Fitting a minibinder to a bacterial single-stranded DNA-binding protein

The surface covered by the binder was a stretch of beta sheet bordered by a glycine-rich loop, with exposed leucine and aromatic side chains lying among charged ones. It belonged to a single-stranded DNA-binding protein from Pseudomonadota, and the 68-residue minibinder met it mainly through its third helix. Every structure and binding effect described here came from computation rather than measurement.

Target sequence: MSQLFIGKGNLGSSPSLRTLKGGPNGEFDVASMRVRFSRYGRNEQGGIEEVGGFWREVEIYGAKARDAARLLRKGARVLVMGEELEYMARDEASGGQVMVFKIEAQDVALLLSRVKSIEFEAPRRSSTEQSDSPTGEVQEPYHAGQPA

Starting binder: SMNFTNKEDVEELIEFLKEQGNKKHEKQLKKLFKEYLKNPLKKDAMIRLRYFAKHVYRLYQKDLAAKQ

Folding the sequences together gives this model.
């Protein structure tokens, strides 16, 4: 069973990266991380405190997995968007079966809280041919490589 | 839309691939499905199946919708 999931949380660990066989190119990367999705409220002194929450294993695949493993660290605050799965798994400690919840993320987006600085790679030089088409055809916008 | 959390989604995609004549994707999907069915609790078996199935489904999403 799966459901849409959108939530903000903090990484409890830096993502770990592994490679699995069976992707369309023979293999694919997976980044796994545990994320605490907390709910906050006010205490009697008016301060902010955690009043509830849950942990989830969050996984993301492919190039985004490599990016997450390279860039995210324990404590990072993120927005997670994806699917929450509920399924039976083998508990490695006991050898028995347990019900687990896992999020297959489509995106794990860094939130700016506590980010000191950000540096981006230089933009890649692009070949640009965006002609003015006088016809109002619905065409997919893409670059067609062409010499002039 | 299909999210491949049940066997019926995977079986439907396999039948679609047969109809399209895509033997390479059909063979790989059947292999991953068979591996999952033999031991659903094996580490990463479900992830490998779902990742491949979602990839193939995205490629043929238009054709699947048109058959309904």
């Amino acid at each position: 069973m799966s459901q849409l999931f959108i939530g903000k949380g903090n990484l409890g660990s830096s993502p770990s990266l592994r490679t699995l066989k069976g992707g369309p190119n023979g293999e694919f990367d997976v980044a796994s991380m545990r994320v605490r999705f907390s709910r906050y409220g006010r205490n009697e002194q008016g301060g902010i405190e955690e009043v509830g929450g849950f942990w989830r294993e969050v996984e993301i695949y492919g190039a985004k997995a490599r990016d997450a493993a390279r860039l995210l660290r324990k404590g990072a605050r993120v927005l997670v968007m994806g699917e929450e799965l509920e399924y039976m798994a083998r508990d490695e400690a006991s050898g028995g079966q347990v019900m687990v919840f896992k999020i297959e993320a489509q995106d794990v987006a860094l939130l700016l809280s506590r980010v000191k600085s950000i540096e981006f790679e230089a933009p890649r030089r692009s070949s640009t041919e965006q002609s003015d088409s006088p016809t109002g055809e619905v065409q997919e916008p893409y670059h067609a490589g062409q010499p002039a | 839309s299909m999210n491949f959390t049940n066997k019926e989604d995977v079986e439907e995609l396999i039948e679609f691939l047969k109809e399209q004549g895509n033997k390479k994707h059909e063979k790989q999907l059947k292999k991953l499905f068979k591996e999952y069915l033999k031991n659903p609790l094996k580490k990463d078996a479900m992830i490998r199946l779902r990742y491949f199935a979602k990839h193939v489904y995205r490629l043929y999403q238009k054709d699947l919708a048109a058959k309904q």

Each trial tested a swap against the incumbent, meaning the best design so far, which at first was the starting binder.

Trial 1 was Y51->W, in the binder's third helix, where the tyrosine had lain against target G23, P24, F28 and Y61. The variant ranked worse. Tryptophan kept the two aromatic partners but left G23 and P24, and binder R48 lost its hydrogen bond to the target K21 backbone. The larger ring probably fitted poorly beside the loop.

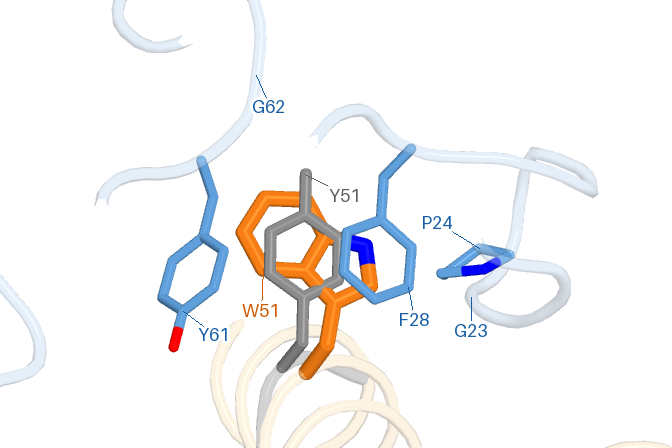
Y51->W near target G23, P24, F28 and Y61, with the old side chain gray, the new one orange and target residues blue. Each close-up shows one of several predicted models, with close polar atoms joined by dashes; the text follows the consensus of the predictions, so the two can differ.

Trial 2, R48->W, replaced that arginine, one helical turn away, which also rested on target L20 and F28. The swap was predicted to be very harmful. No reliable pose emerged, so the cause was uncertain, although a rigid indole could hardly have copied arginine's flexible reach to the backbone.

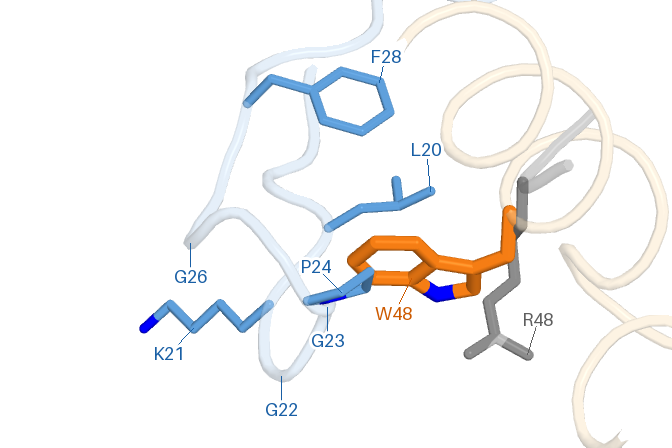
R48->W with target L20, K21, G22, G23, P24 and F28.

Binder R50, on the same helix, formed salt bridges with target E83 and E104 and leaned on L85. Trial 3 made R50->A, and the ranking hardly moved. Alanine only grazed E104, and binder N3 and T5 let go of the target's N-terminus, while binder K43 gained salt bridges to target E57 and E59. Either the arginine added little, as is common for exposed ion pairs, or the new bridges compensated.

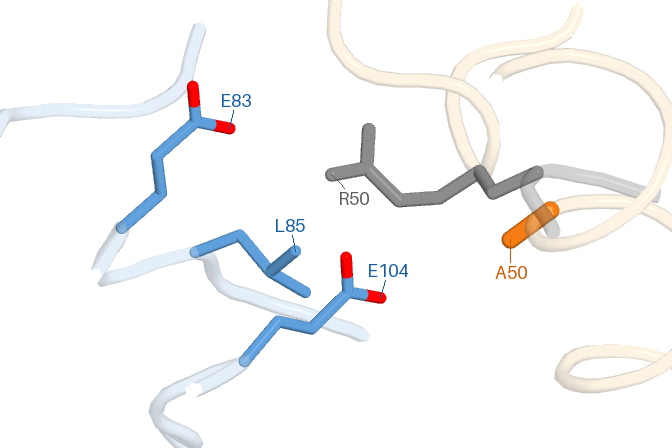
R50->A beside target E83, L85 and E104.

In trial 4, Y51->Q exchanged the ring touching target G23, P24, F28 and Y61 for an amide. This was predicted to be harmless, but without a gain it was not kept. Glutamine held F28 and Y61 and donated a hydrogen bond to target E104, and the binder's K43 bridges appeared again. These polar gains may have offset the lost loop contacts.

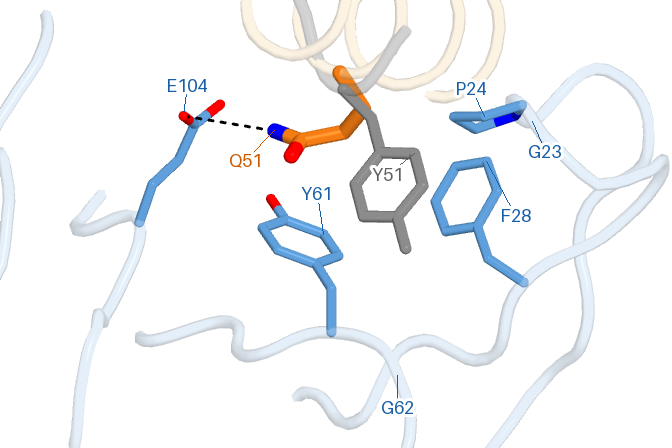
Y51->Q among target G23, P24, F28, Y61 and E104.

Trial 5 tested M46->W, where the third-helix methionine had touched target Y87. The swap was expected to reduce affinity. Tryptophan settled on target L85 and K102 instead, and although the K43 bridges formed, binder Y51 and F52 both lost target P24. Bulk here may have tilted the helix away from the loop.

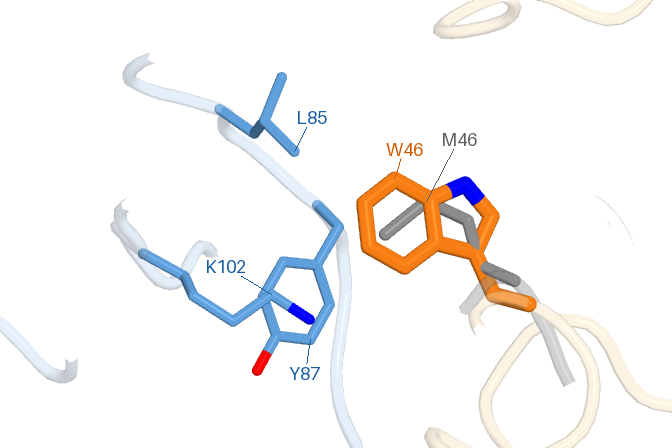
M46->W with target L85, Y87 and K102.

Trial 6, Y51->L, put a branched aliphatic group where tyrosine had spanned the target's loop and aromatic pair. It ranked worse than the incumbent. Leucine reached only target F28 and Y61, apparently giving up the loop without a compensating hydrogen bond like glutamine's.

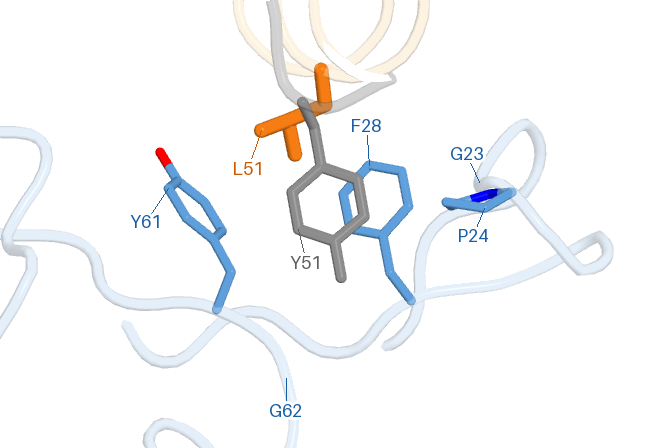
Y51->L near target G23, P24, F28 and Y61.

With Y51->M, trial 7 offered a flexible chain in place of the same ring and its contacts with target G23, P24, F28 and Y61. The change was predicted to be harmful. The complex could not be modelled with confidence, leaving no contacts to explain the result.

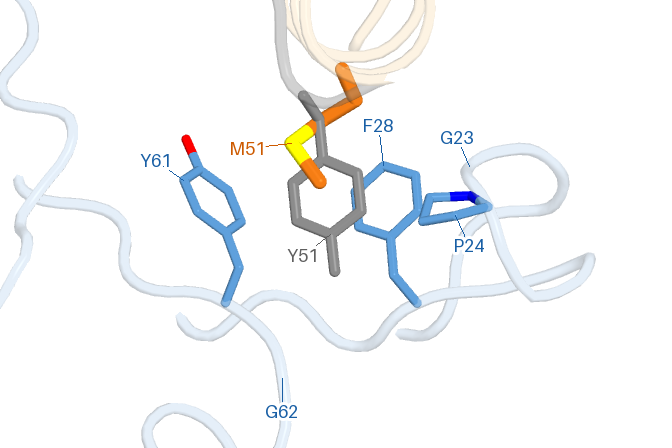
Y51->M with target G23, P24, F28 and Y61.

Near the start of the third helix, binder D44 paired with target R18 and touched L20. Trial 8 introduced D44->P, which ranked about level with the incumbent. Proline lost the salt bridge and merely brushed L20; binder N3 and T5 also lost their contacts, while the K43 bridges formed. Proline is often tolerated in a helix's first turn, which may have limited the cost.

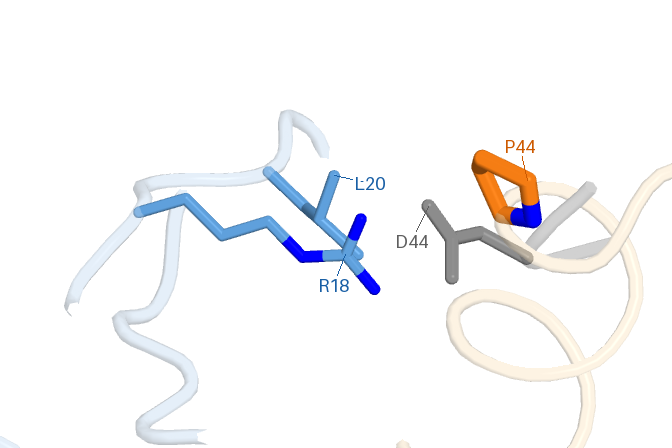
D44->P beside target R18 and L20.

Trial 9, L41->D, altered a binder loop residue that lay across target M88, A89, R90 and Q97. Affinity was expected to stay much the same. Aspartate traded that packing for a hydrogen bond to Q97, again accompanied by the K43 bridges, suggesting that a hydrophobic group was not essential here.

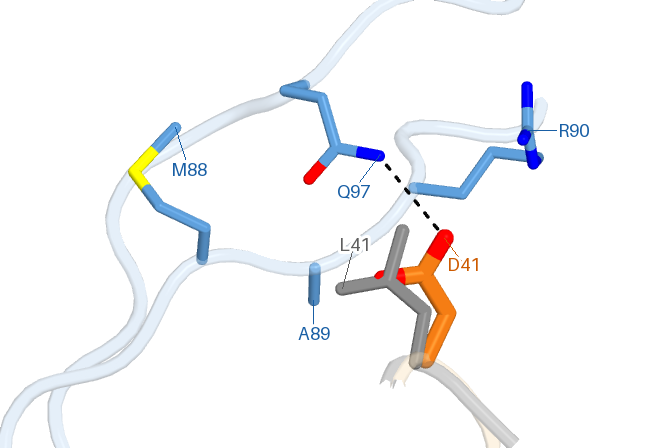
L41->D with target M88, A89, R90 and Q97.

Trial 10 made R48->F, removing the arginine that rested on target L20 and F28 and bonded to the K21 backbone. The design ranked worse. Phenylalanine touched target L20, G22, G23 and F28 but could not supply the hydrogen bond, and binder N3, T5 and D44 lost contacts. Wider packing seemed a poor substitute for the polar link.

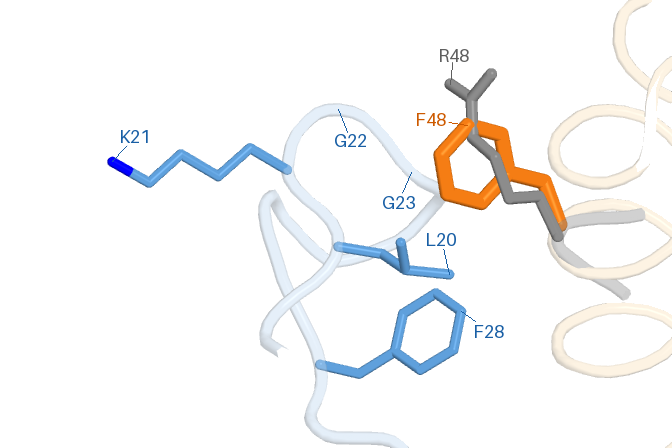
R48->F among target L20, K21, G22, G23 and F28.

Trial 11, F52->Y, added a hydroxyl to a third-helix ring that sat against target P24. This swap was expected to enhance affinity, and the variant replaced the starting binder as incumbent. Tyrosine covered target G23 as well as P24, while binder Y51 released G23. Binder Q28, in the second helix, gained a hydrogen bond to the target G22 backbone. A closer fit around the loop, whose exposed backbone suits polar neighbours, was a plausible reason.

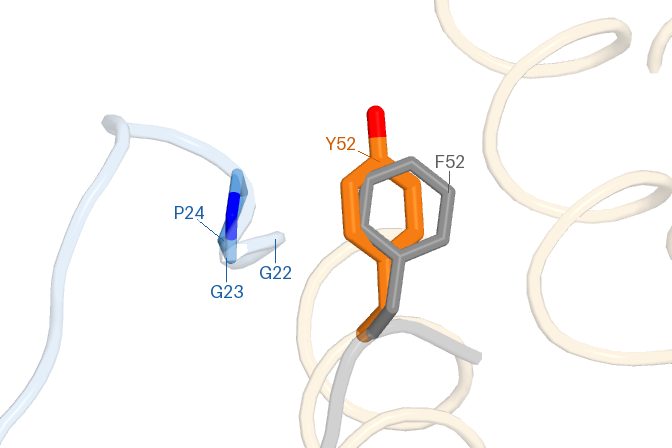
F52->Y beside target G22, G23 and P24.

In trial 12, K42->D reversed the charge of a binder loop residue that had no lasting contact with the target. The design ranked far better and became the incumbent, carrying both D42 and Y52. Aspartate made no lasting contact either, and binder T5 lost target M1 and S2, so the contacts did not explain the gain. Aspartate often stabilizes the start of a helix, and it may have done so here, immediately before the third.

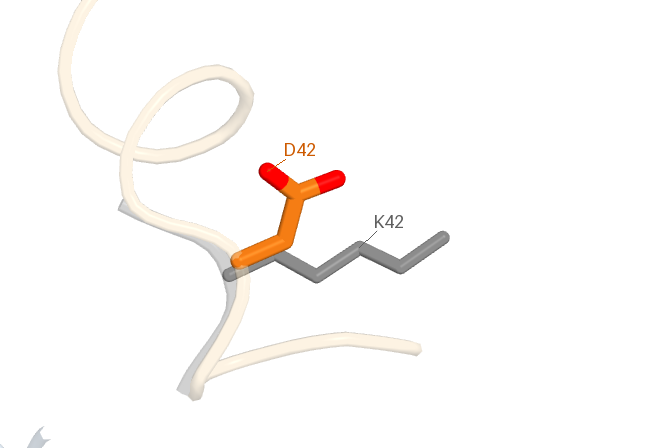
K42->D, with no target residue near enough to be drawn.

Trial 13 tested K43->E at the start of that helix. In the incumbent, the lysine bridged target E57 and E59 and touched Y87, but lay near the positive R18. The reversal was predicted to be harmless, and the incumbent stayed. Glutamate paired with target K102, hydrogen-bonded to Y87 and touched A89, while binder L41 gained a backbone hydrogen bond to target R90. This mixed patch apparently offered partners for either charge.

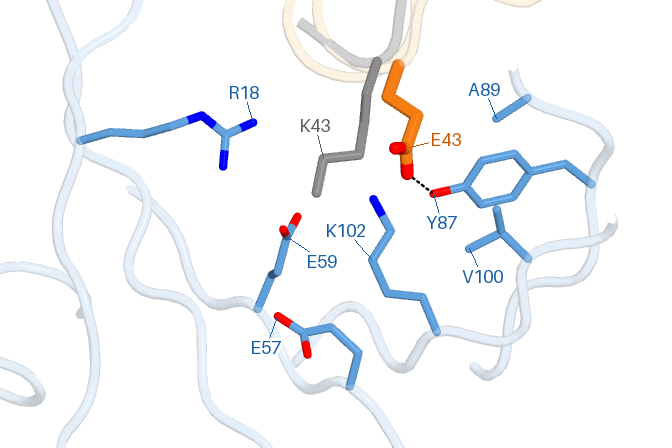
K43->E among target R18, E57, E59, Y87, A89 and K102.

Farther along the helix, trial 14 made R58->K at a position with no persistent target partner. The ranking was essentially unchanged. Lysine found no partner either, consistent with a conservative swap outside the interface.

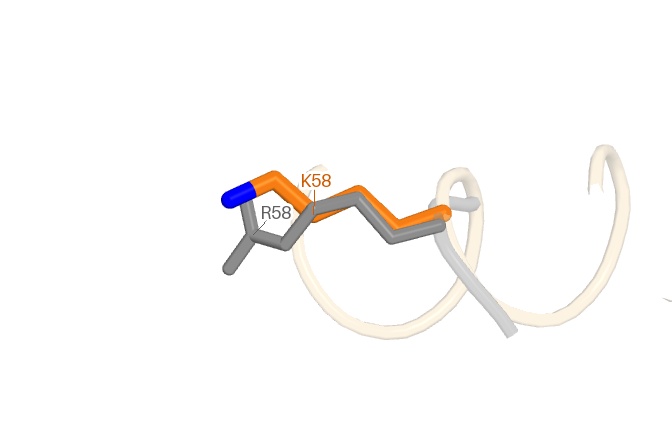
R58->K, with no target residue within drawing range.

Trial 15, Y52->F, took the hydroxyl off the ring covering target G23 and P24. Its removal was expected to reduce affinity, so Y52 remained. Phenylalanine touched the same residues, leaving the difference unexplained by contacts, but the comparison supported a benefit from the hydroxyl with D42 present too.

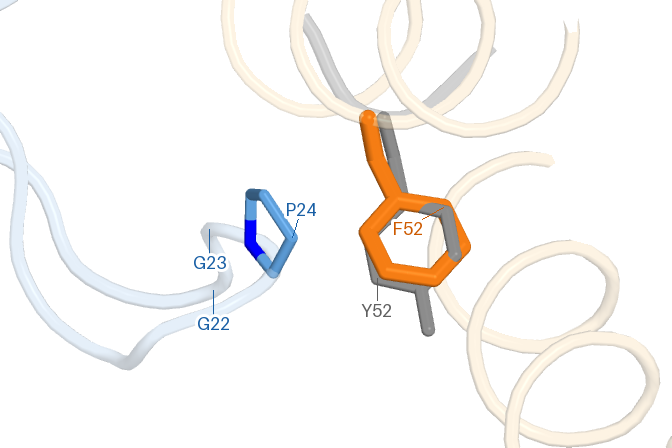
Y52->F near target G22, G23 and P24, with the old binder laid onto the new pose.

Trial 16 introduced R50->Y, where arginine had bridged target E83 and E104 and lain against L85. The variant ranked far worse. Tyrosine hydrogen-bonded to both glutamates and touched target Y61 and L85, while binder M46 gained target K102 and binder K43 lost target Y87. Since alanine had been tolerated, lost salt bridges alone were an unlikely cause. The bulky ring may have screened the acids from water without balancing their charge.

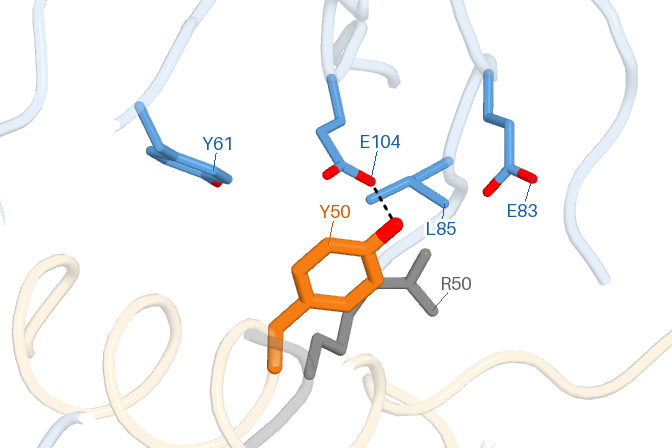
R50->Y with target Y61, E83, L85 and E104.

Trial 17 repeated Y51->L on the incumbent carrying D42 and Y52, in which Y51 touched target P24, F28 and Y61. This time the swap was predicted to be severely harmful. Leucine kept P24 and F28 but lost Y61. In both backgrounds, it seemed too short to span the whole site.

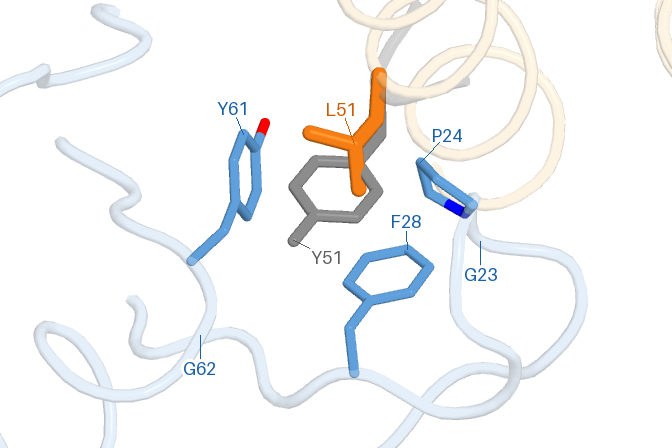
Y51->L beside target G23, P24, F28 and Y61.

In trial 18, R50->D replaced the arginine that paired with target E83 and E104 and leaned on L85. The result ranked worse. Aspartate sat close to E104, and binder K54 lost its bridge to E83, although binder S1 gained a hydrogen bond there. Repulsion between acids was the likely penalty, one that alanine had avoided.

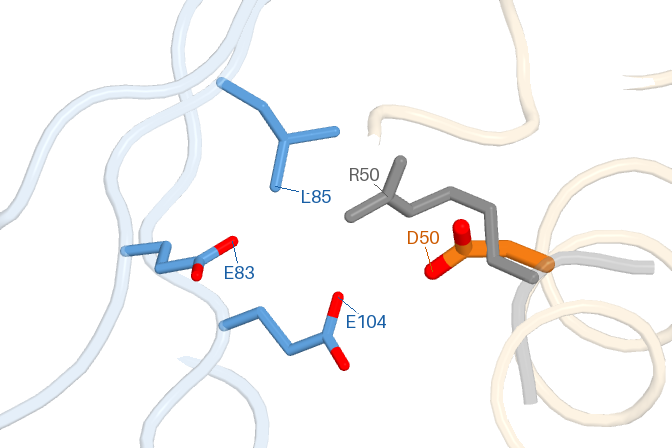
R50->D near target E83, L85 and E104.

The best design overall was the incumbent from trial 12, K42->D + F52->Y. It ranked far better than the starting binder, and its interface was predicted with confidence.

Final binder: SMNFTNKEDVEELIEFLKEQGNKKHEKQLKKLFKEYLKNPLDKDAMIRLRYYAKHVYRLYQKDLAAKQ

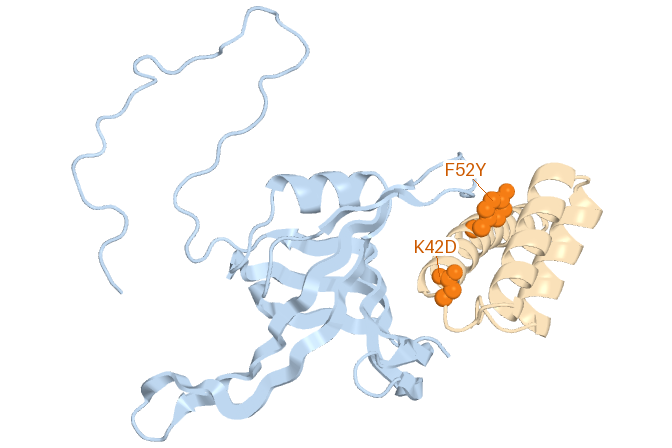
The final complex, with the target pale blue, the binder pale orange and the changed side chains, D42 and Y52, as orange spheres.

Taken together, the predictions favored a helix that covered target L20, F28 and Y61 while holding the loop from K21 to P24. Binder I47, never varied, sat on the hydrophobic patch. Around it, the preferred residues were arginine at 48 to reach the loop backbone, tyrosine at 51 to span loop and aromatics, and tyrosine at 52 against G23 and P24. Glutamine was the only tolerated alternative tried at 51. Aspartate at 42 was strongly favored over lysine despite having no steady target partner.

The predictions were more permissive at binder positions 41, 43, 44 and 58, and accepted either arginine or alanine at 50, facing target E83 and E104. They argued against tyrosine or aspartate at 50, aromatic replacements at 48, tryptophan at 46 or 51, and leucine or methionine at 51.